# Recognizing an acidic surface on a Strongyloides transthyretin-like protein

A surface crowded with carboxylates is comfortable in water, so a binder that covers it must replace the hydrogen bonds it strips away. Such a surface, broken by a few nonpolar side chains and an exposed loop, formed the site for a nanobody on a transthyretin-like family-containing protein from Strongyloides. All structures and changes in binding described here were computed predictions, and none was checked by measurement.

Target sequence, possibly one domain of the protein: MQSIGVRGILKCGNEPASNVHVKLIDEDRGPDSDDLLDSSYTDHDGKFQLSGHAYELTNIDVELHILHDCNNNGKTCQREWLIRIPEKYISQDREPKKFINLGTLNLEVELEQEDKECK

Starting nanobody: QVQLVESGGGLVQAGDSLRLSCAASGRLENRYAVGWFRQALGKEREFVAVIKLFSGRTYYTDSVKGRFTISRDNAKNTVYLQMNSLKPEDTAVYYCARWRIRTSSGSGSGFSMPYWGQGTQVTVSS

The two are predicted to dock like this:
Amino acid sequence: MQSIGVRGILKCGNEPASNVHVKLIDEDRGPDSDDLLDSSYTDHDGKFQLSGHAYELTNIDVELHILHDCNNNGKTCQREWLIRIPEKYISQDREPKKFINLGTLNLEVELEQEDKECK
Amino acid sequence: QVQLVESGGGLVQAGDSLRLSCAASGRLENRYAVGWFRQALGKEREFVAVIKLFSGRTYYTDSVKGRFTISRDNAKNTVYLQMNSLKPEDTAVYYCARWRIRTSSGSGSGFSMPYWGQGTQVTVSS
Repeated sequence: MQSIGVRGILKCGNEPASNVHVKLIDEDRGPDSDDLLDSSYTDHDGKFQLSGHAYELTNIDVELHILHDCNNNGKTCQREWLIRIPEKYISQDREPKKFINLGTLNLEVELEQEDKECK
Repeated sequence: QVQLVESGGGLVQAGDSLRLSCAASGRLENRYAVGWFRQALGKEREFVAVIKLFSGRTYYTDSVKGRFTISRDNAKNTVYLQMNSLKPEDTAVYYCARWRIRTSSGSGSGFSMPYWGQGTQVTVSS
């Protein structure tokens, strides 16, 4: 049994990034899909907290996906950040021992290899 | 839209090796997977191999495990299929494809709206 807990705060410049879709993913389901461990939206202060667990023999491959519109200039496709969570933060229990705090992330930053998600 | 161009097919003898290439016209976004399918004459298109672009994780159909290896070169936006110990039953048109990896809590299956290349013929004679 393996588990992970992740928390943080999202901002767009000086403003909280509220109602931002955040997903915790385990990349192990198969060639066409990944497992969704948890999903939430940031609160009014831009805060999020996600946790999940998986039952498998090898270490889970955890990703945090952030889907947002910060500085998207009205474009229809949203910006997506994919963040790999290091294995050292995975707990060998059903419940995470503590949540990894990612601190405050400013979504105005442009990542060289960020993705777009279109409907 | 990113275009995919396959190359490297041909006629070879059983036991030979071939390397197929799938060159993309632009950056392959990390949320996608790129892989290979094949279609033998009179048969349905079947999955062969995939690489998930964010993690690098790979999957293979059982009949090619240990013989085929999928890999990528990020600098060239290219995905390769190294095919070793080829058999006559590997004869097919090989298609490169990309698709969006679905995030699922246990629902839905199948490959989400793949974008296909034009295909390259591989023929393995005995």

Residues are numbered sequentially along each chain, without an antibody numbering scheme. Every edit was made in the nanobody, and each variant was built on and compared with the reference, the best design up to that point.

## CDR3 and CDR2 around the exposed loop

Thr103→Ile with Ser104→Tyr was superior by the score and became the reference. In CDR3, the threonine had hydrogen-bonded to target Lys23 and touched Ile25. Isoleucine gave up that bond but lay against target Lys23, Ile25 and Leu36. Tyrosine kept the backbone bonds to target Asp34 and Leu36 and added contact with Arg29. Better nonpolar coverage was a plausible cause, though either edit could have supplied it.

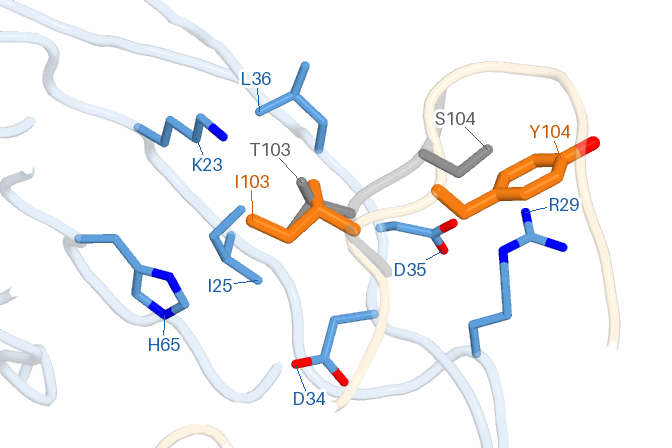
Thr103→Ile and Ser104→Tyr near target Lys23, Ile25, Arg29 and Leu36, with old side chains gray, new ones orange and target residues blue. These views use one predicted model apiece and draw its polar contacts as dashes; the text follows the consensus of the predictions, so the two can differ.

The CDR2 edits Lys52→Leu and Ser55→Tyr proved far inferior by the score. The lysine had formed salt bridges with target Glu27 and Asp34 and hydrogen bonds to the backbone of Gly30 and Ser33, while the serine had bonded to Glu27. No reliable pose emerged. Leucine can make none of those polar interactions, although tyrosine's bulk may also have interfered.

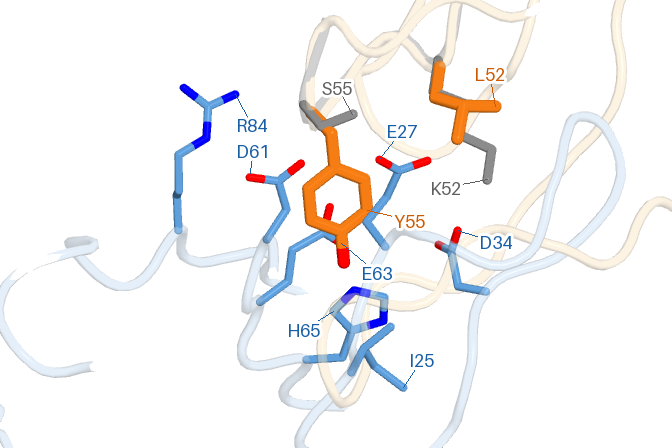
Lys52→Leu and Ser55→Tyr, laid onto the earlier design's pose, near target Glu27, Asp34 and Glu63.

Asn30→Leu, Arg102→Lys and Ser105→Arg together gave a superior score, and all were carried forward. In CDR1, leucine exchanged a hydrogen bond to the target Gln113 backbone for packing against Gln113 and Asp115. Lys102 retained its backbone bonds to target Asp32 and Asp34 but lost the Asp32 salt bridge, and Arg105 touched target Leu36 as serine had. The new packing may have helped, as may added positive charge near an acidic surface.

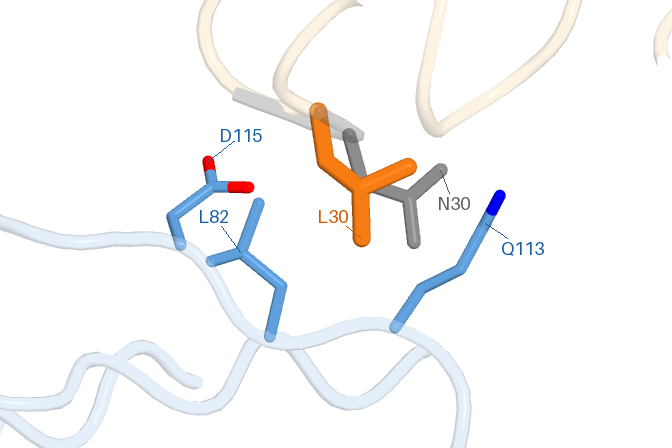
Asn30→Leu beside target Leu82, Gln113 and Asp115.

Combining Lys52→Glu with Ile103→Leu made the design far inferior by the score. The complex could not be modelled with confidence, so leucine's fit against target Ile25 and Leu36 remained unknown. Repulsion was the likelier explanation, since a carboxylate replaced the cation between target Glu27 and Asp34.

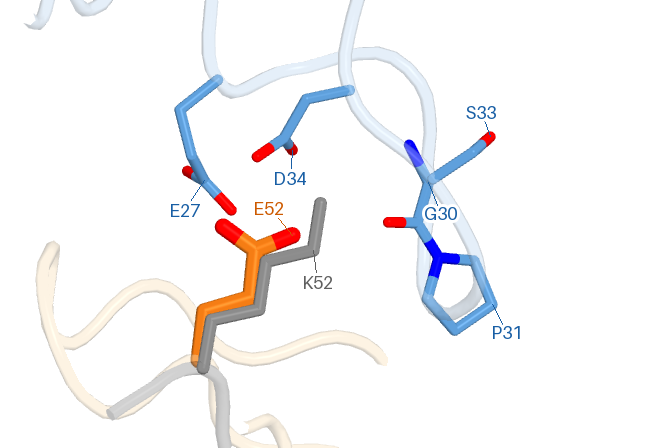
Lys52→Glu, laid onto the earlier design's pose, among target Glu27, Gly30, Ser33 and Asp34.

Tyr104→Leu with Arg105→Thr left the score essentially unchanged, and the reference stood. Leucine reproduced tyrosine's contacts with target Arg29 and Ser33 and its backbone bonds, while threonine still touched target Leu36. Neither the ring nor the charge appeared essential.

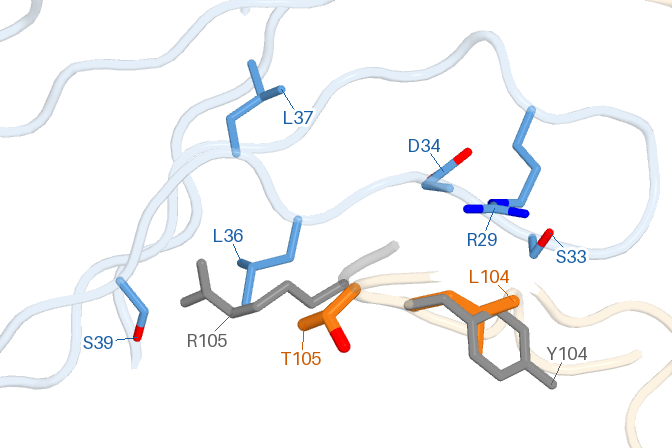
Tyr104→Leu and Arg105→Thr near target Arg29, Ser33, Asp34 and Leu36.

Ser55→His and Tyr104→Phe scored level with the reference and were not kept. Histidine traded serine's hydrogen bond to target Glu27 for one to Glu63 and reached Asp61 and Arg84, but binder Arg57 lost its Glu27 salt bridge. These changes may have cancelled. Phenylalanine preserved tyrosine's contacts, suggesting that the hydroxyl did little.

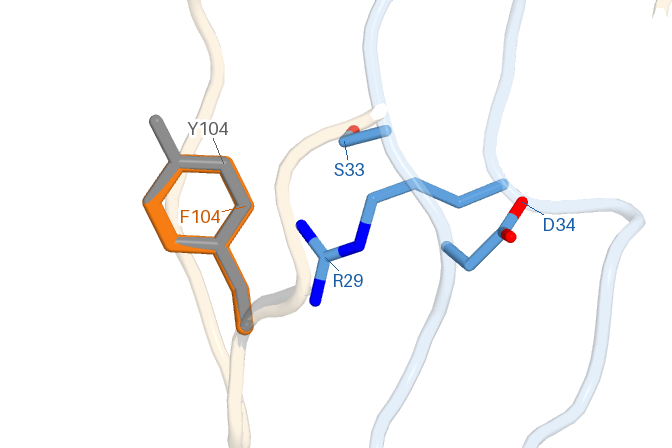
Tyr104→Phe beside target Arg29, Ser33 and Asp34.

## CDR1 at the target's C-terminal strand, and the loop's flanks

With Glu29→Gln and Arg31→Lys, the design was superior by the score and became the new reference. The glutamate had sat close to target Asp115, like charge against like. Neutral glutamine removed that conflict, touched target Lys116 and bonded to its backbone. Lys31 kept the salt bridges to target Glu80 and Glu117 and also bonded to the Lys116 backbone, while packing less widely than arginine. Relief of repulsion was a reasonable inference, but the edits were not separated.

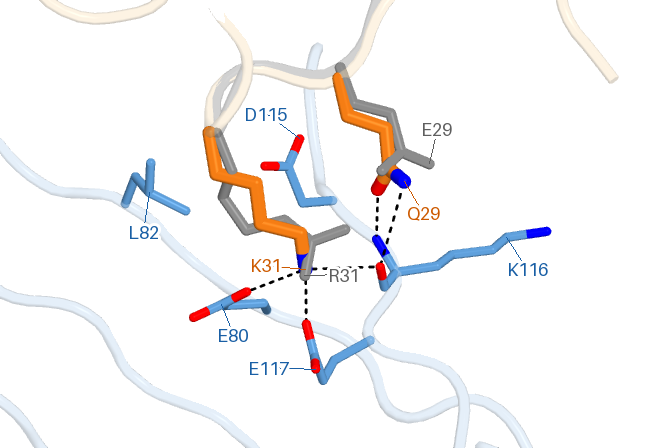
Glu29→Gln and Arg31→Lys near target Glu80, Asp115, Lys116 and Glu117.

Leu30→Ser, Arg57→His and Gly110→Glu yielded a far inferior score. Serine kept only the backbone bond to target Asp115. Histidine bonded to target Arg29 but lacked arginine's salt bridges to Glu27 and Asp61. Glutamate lost glycine's backbone bond to target Asp32 and brought a negative charge near it. Each was a credible liability.

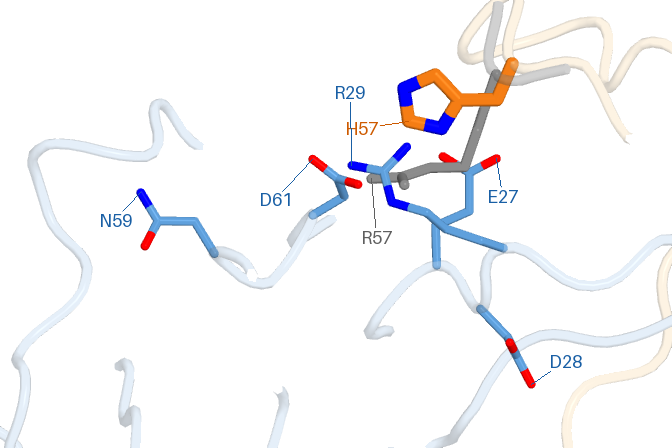
Arg57→His near target Glu27, Arg29 and Asp61.

The CDR3 variant Ile103→Val, Arg105→Asn and Phe111→Tyr was inferior by the score. Valine and asparagine retained their predecessors' partners, but tyrosine no longer rested steadily on target Pro31 and Asp32. Binder Ile101 and Gly110 also lost contact with that aspartate, suggesting a looser hold on the loop.

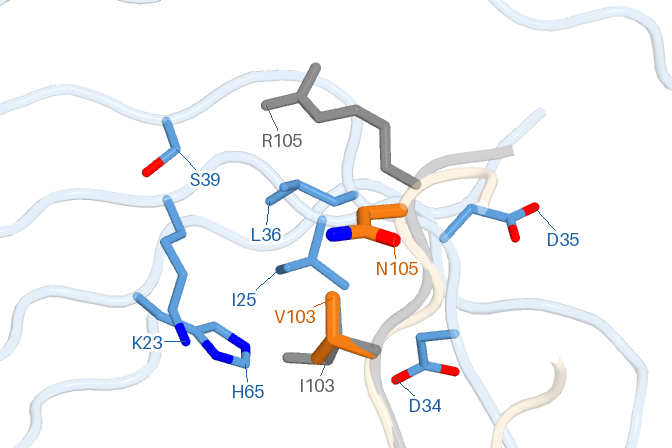
Ile103→Val and Arg105→Asn near target Ile25, Leu36 and Ser39.

An inferior score followed Gln29→Leu with Arg105→Ser. Leucine touched target Asp115 and Glu117 but could not donate glutamine's hydrogen bond to the Lys116 backbone, and binder Lys31 lost its bond there too. Serine still touched target Leu36. Since threonine had been tolerated at binder position 105, the lost polar bonds seemed the likelier cause.

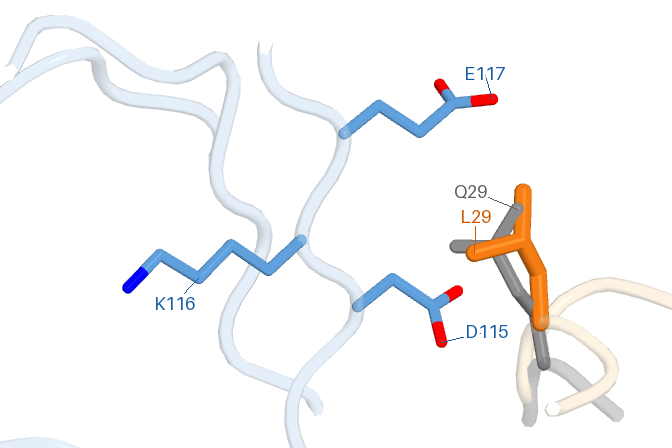
Gln29→Leu beside target Asp115, Lys116 and Glu117.

## The cradle around target Pro31

Lys52→Ser with Lys102→Asn came out far inferior by the score. Serine hydrogen-bonded to target Glu27 but replaced neither the salt bridges nor the bonds to the loop backbone. Asparagine only grazed target Asp34 and His65, and the backbone pairing at its position disappeared. The nanobody shifted, consistent with the loss of anchors on the loop.

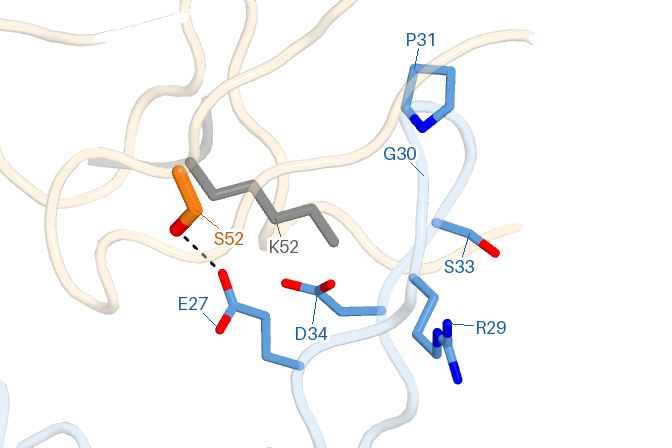
Lys52→Ser near target Glu27, Pro31, Ser33 and Asp34.

Ala33→Val and Tyr104→Ile were jointly inferior by the score. The CDR1 alanine had just brushed target Pro31, and valine made no stable contact. Isoleucine kept tyrosine's interactions, yet binder Lys52 lost its contacts with target Pro31 and Ser33. Valine may have disturbed the cradle indirectly, but the contacts did not settle the cause.

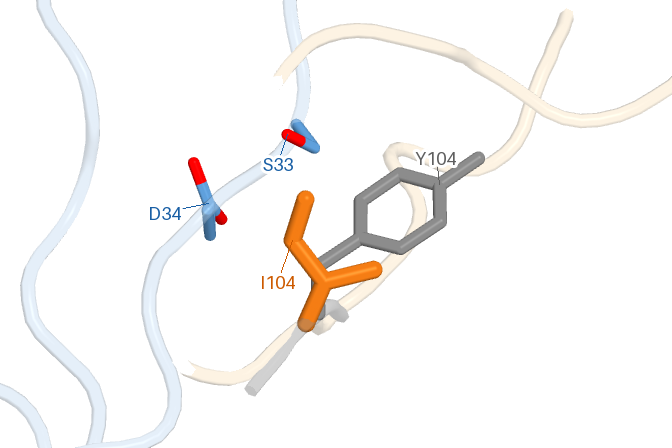
Tyr104→Ile beside target Ser33 and Asp34.

For Trp99→Phe with Ile103→Val, the score was inferior. Tryptophan had hydrogen-bonded to the target Pro31 backbone, whereas phenylalanine, lacking the indole NH, merely lay against Asp32. Valine still met target Ile25 and Leu36, though with less nonpolar surface to offer. Either loss could have mattered.

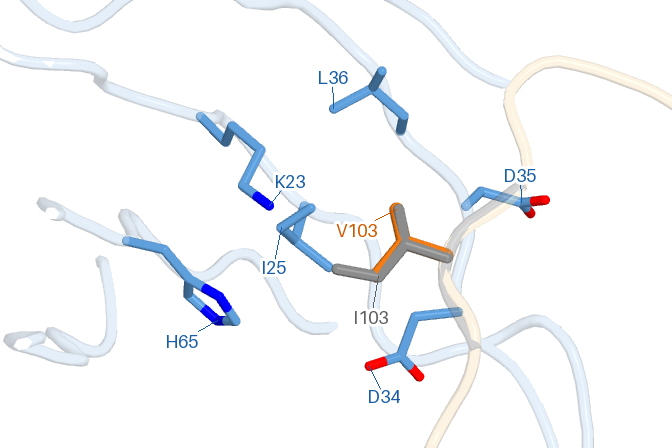
Ile103→Val near target Lys23, Ile25 and Leu36.

## CDR2 on the sheet and the neighboring CDR1

Phe54→Tyr, Ser55→Thr and Gly108→Leu produced a far inferior score. Phenylalanine had nestled against target Glu63, Leu82, Ile83 and Arg84, serine had bonded to Glu27, and glycine had scarcely met Ser33. All the replacements were larger, so crowding was possible, but no dependable pose was available to show it.

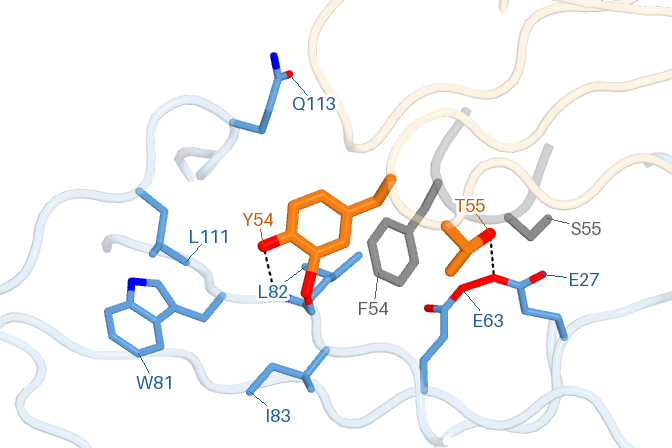
Phe54→Tyr and Ser55→Thr near target Glu27, Glu63, Leu82 and Ile83.

The variant carrying Phe54→Trp, Arg57→Tyr and Tyr59→Met was far inferior by the score. Tryptophan covered much the same patch, exchanging packing on target Arg84 for a hydrogen bond. Tyr57 could not form the salt bridges to target Glu27 and Asp61, and methionine kept contact with target Pro31 but not Gly30. Lost charge pairing probably contributed.

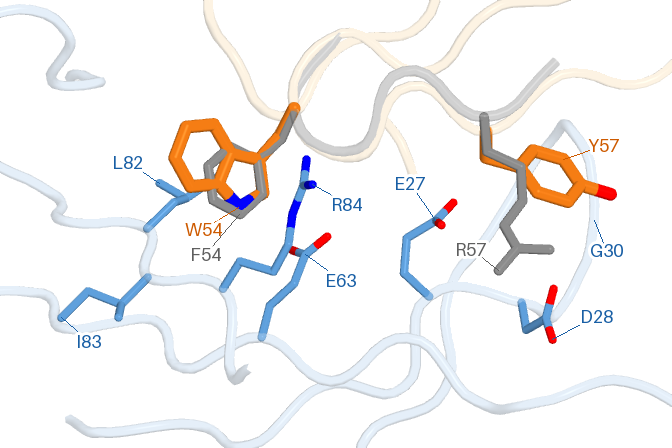
Phe54→Trp and Arg57→Tyr near target Glu27, Glu63, Leu82 and Arg84.

Arg27→Lys with Lys52→Arg made no appreciable difference to the score and was not adopted. Lys27 touched target Gln113 instead of bonding to the Glu114 backbone. Arg52 kept the salt bridges to target Glu27 and Asp34, despite losing contact with Pro31 and Ser33. Set beside the leucine, glutamate and serine variants, this suggested that positive charge was the main requirement at binder position 52.

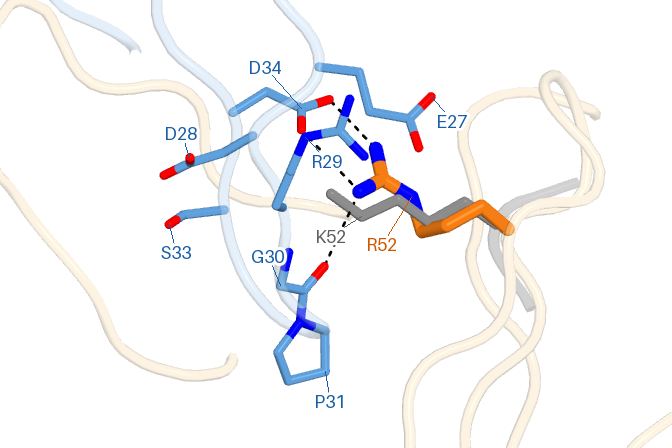
Lys52→Arg among target Glu27, Gly30, Pro31 and Asp34.

Leu30→Ser paired with Phe54→Trp was far inferior by the score. Serine gave up leucine's packing on target Gln113 and Asp115. Tryptophan gained a hydrogen bond to target Glu63 but left Arg84, and binder Lys52 lost its salt bridge to target Glu27. Both edits had appeared in other far inferior variants, but neither was tested alone.

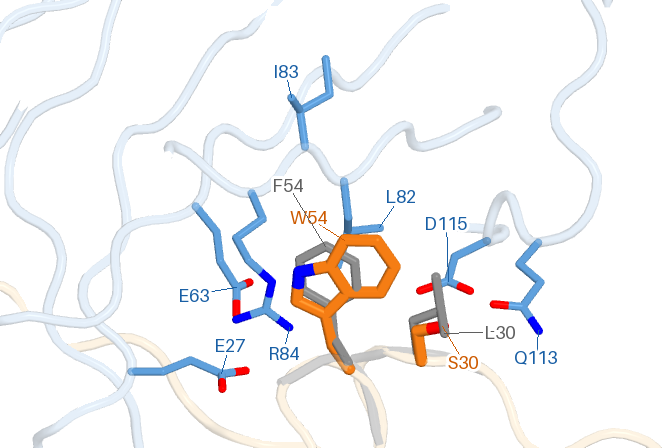
Leu30→Ser and Phe54→Trp near target Glu63, Leu82, Gln113 and Asp115.

## The assembled interface

The best design carried Glu29→Gln, Asn30→Leu, Arg31→Lys, Arg102→Lys, Thr103→Ile, Ser104→Tyr and Ser105→Arg. It was far superior to the starting nanobody by the score, and its interface was predicted with moderate confidence.

Final nanobody: QVQLVESGGGLVQAGDSLRLSCAASGRLQLKYAVGWFRQALGKEREFVAVIKLFSGRTYYTDSVKGRFTISRDNAKNTVYLQMNSLKPEDTAVYYCARWRIKIYRGSGSGFSMPYWGQGTQVTVSS

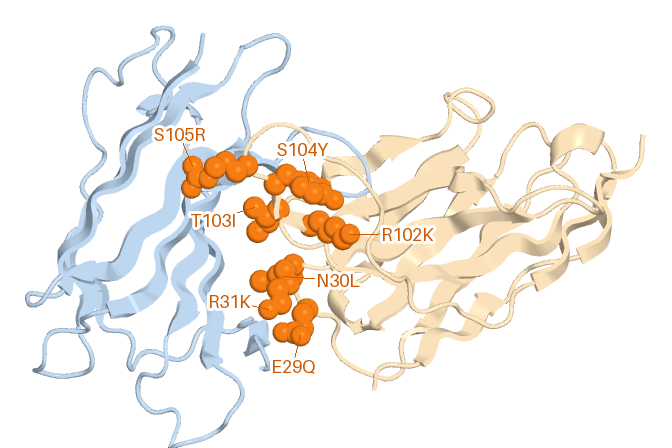
The whole final complex, with the target pale blue, the nanobody pale orange and side chains that differ from the start as orange spheres.

## What the target wants from a binder

Because edits always came in groups, each preference remained an inference. The predictions favored long cations at the carboxylate clusters: lysine or arginine at binder position 52 for target Glu27 and Asp34, Arg57 for target Glu27 and Asp61, and Lys31 for target Glu80 and Glu117. Beside target Asp115, they favored a neutral hydrogen-bond donor, the binder's Gln29.

Nonpolar contacts were best made by binder Leu30 on target Gln113 and Asp115, Phe54 on the patch around target Leu82, and Ile103 on target Ile25 and Leu36. Binder Trp99, Gly110 and Phe111 held the exposed loop, while the backbone at positions 102 and 104 paired with it and the adjoining strand. Binder position 104 accepted tyrosine, phenylalanine or leucine, and position 105 arginine or threonine.

The predictions argued against placing acidic side chains near the target's carboxylates, removing the positive charge at binder positions 52 or 57, enlarging Phe54, and shrinking Leu30 or Ile103.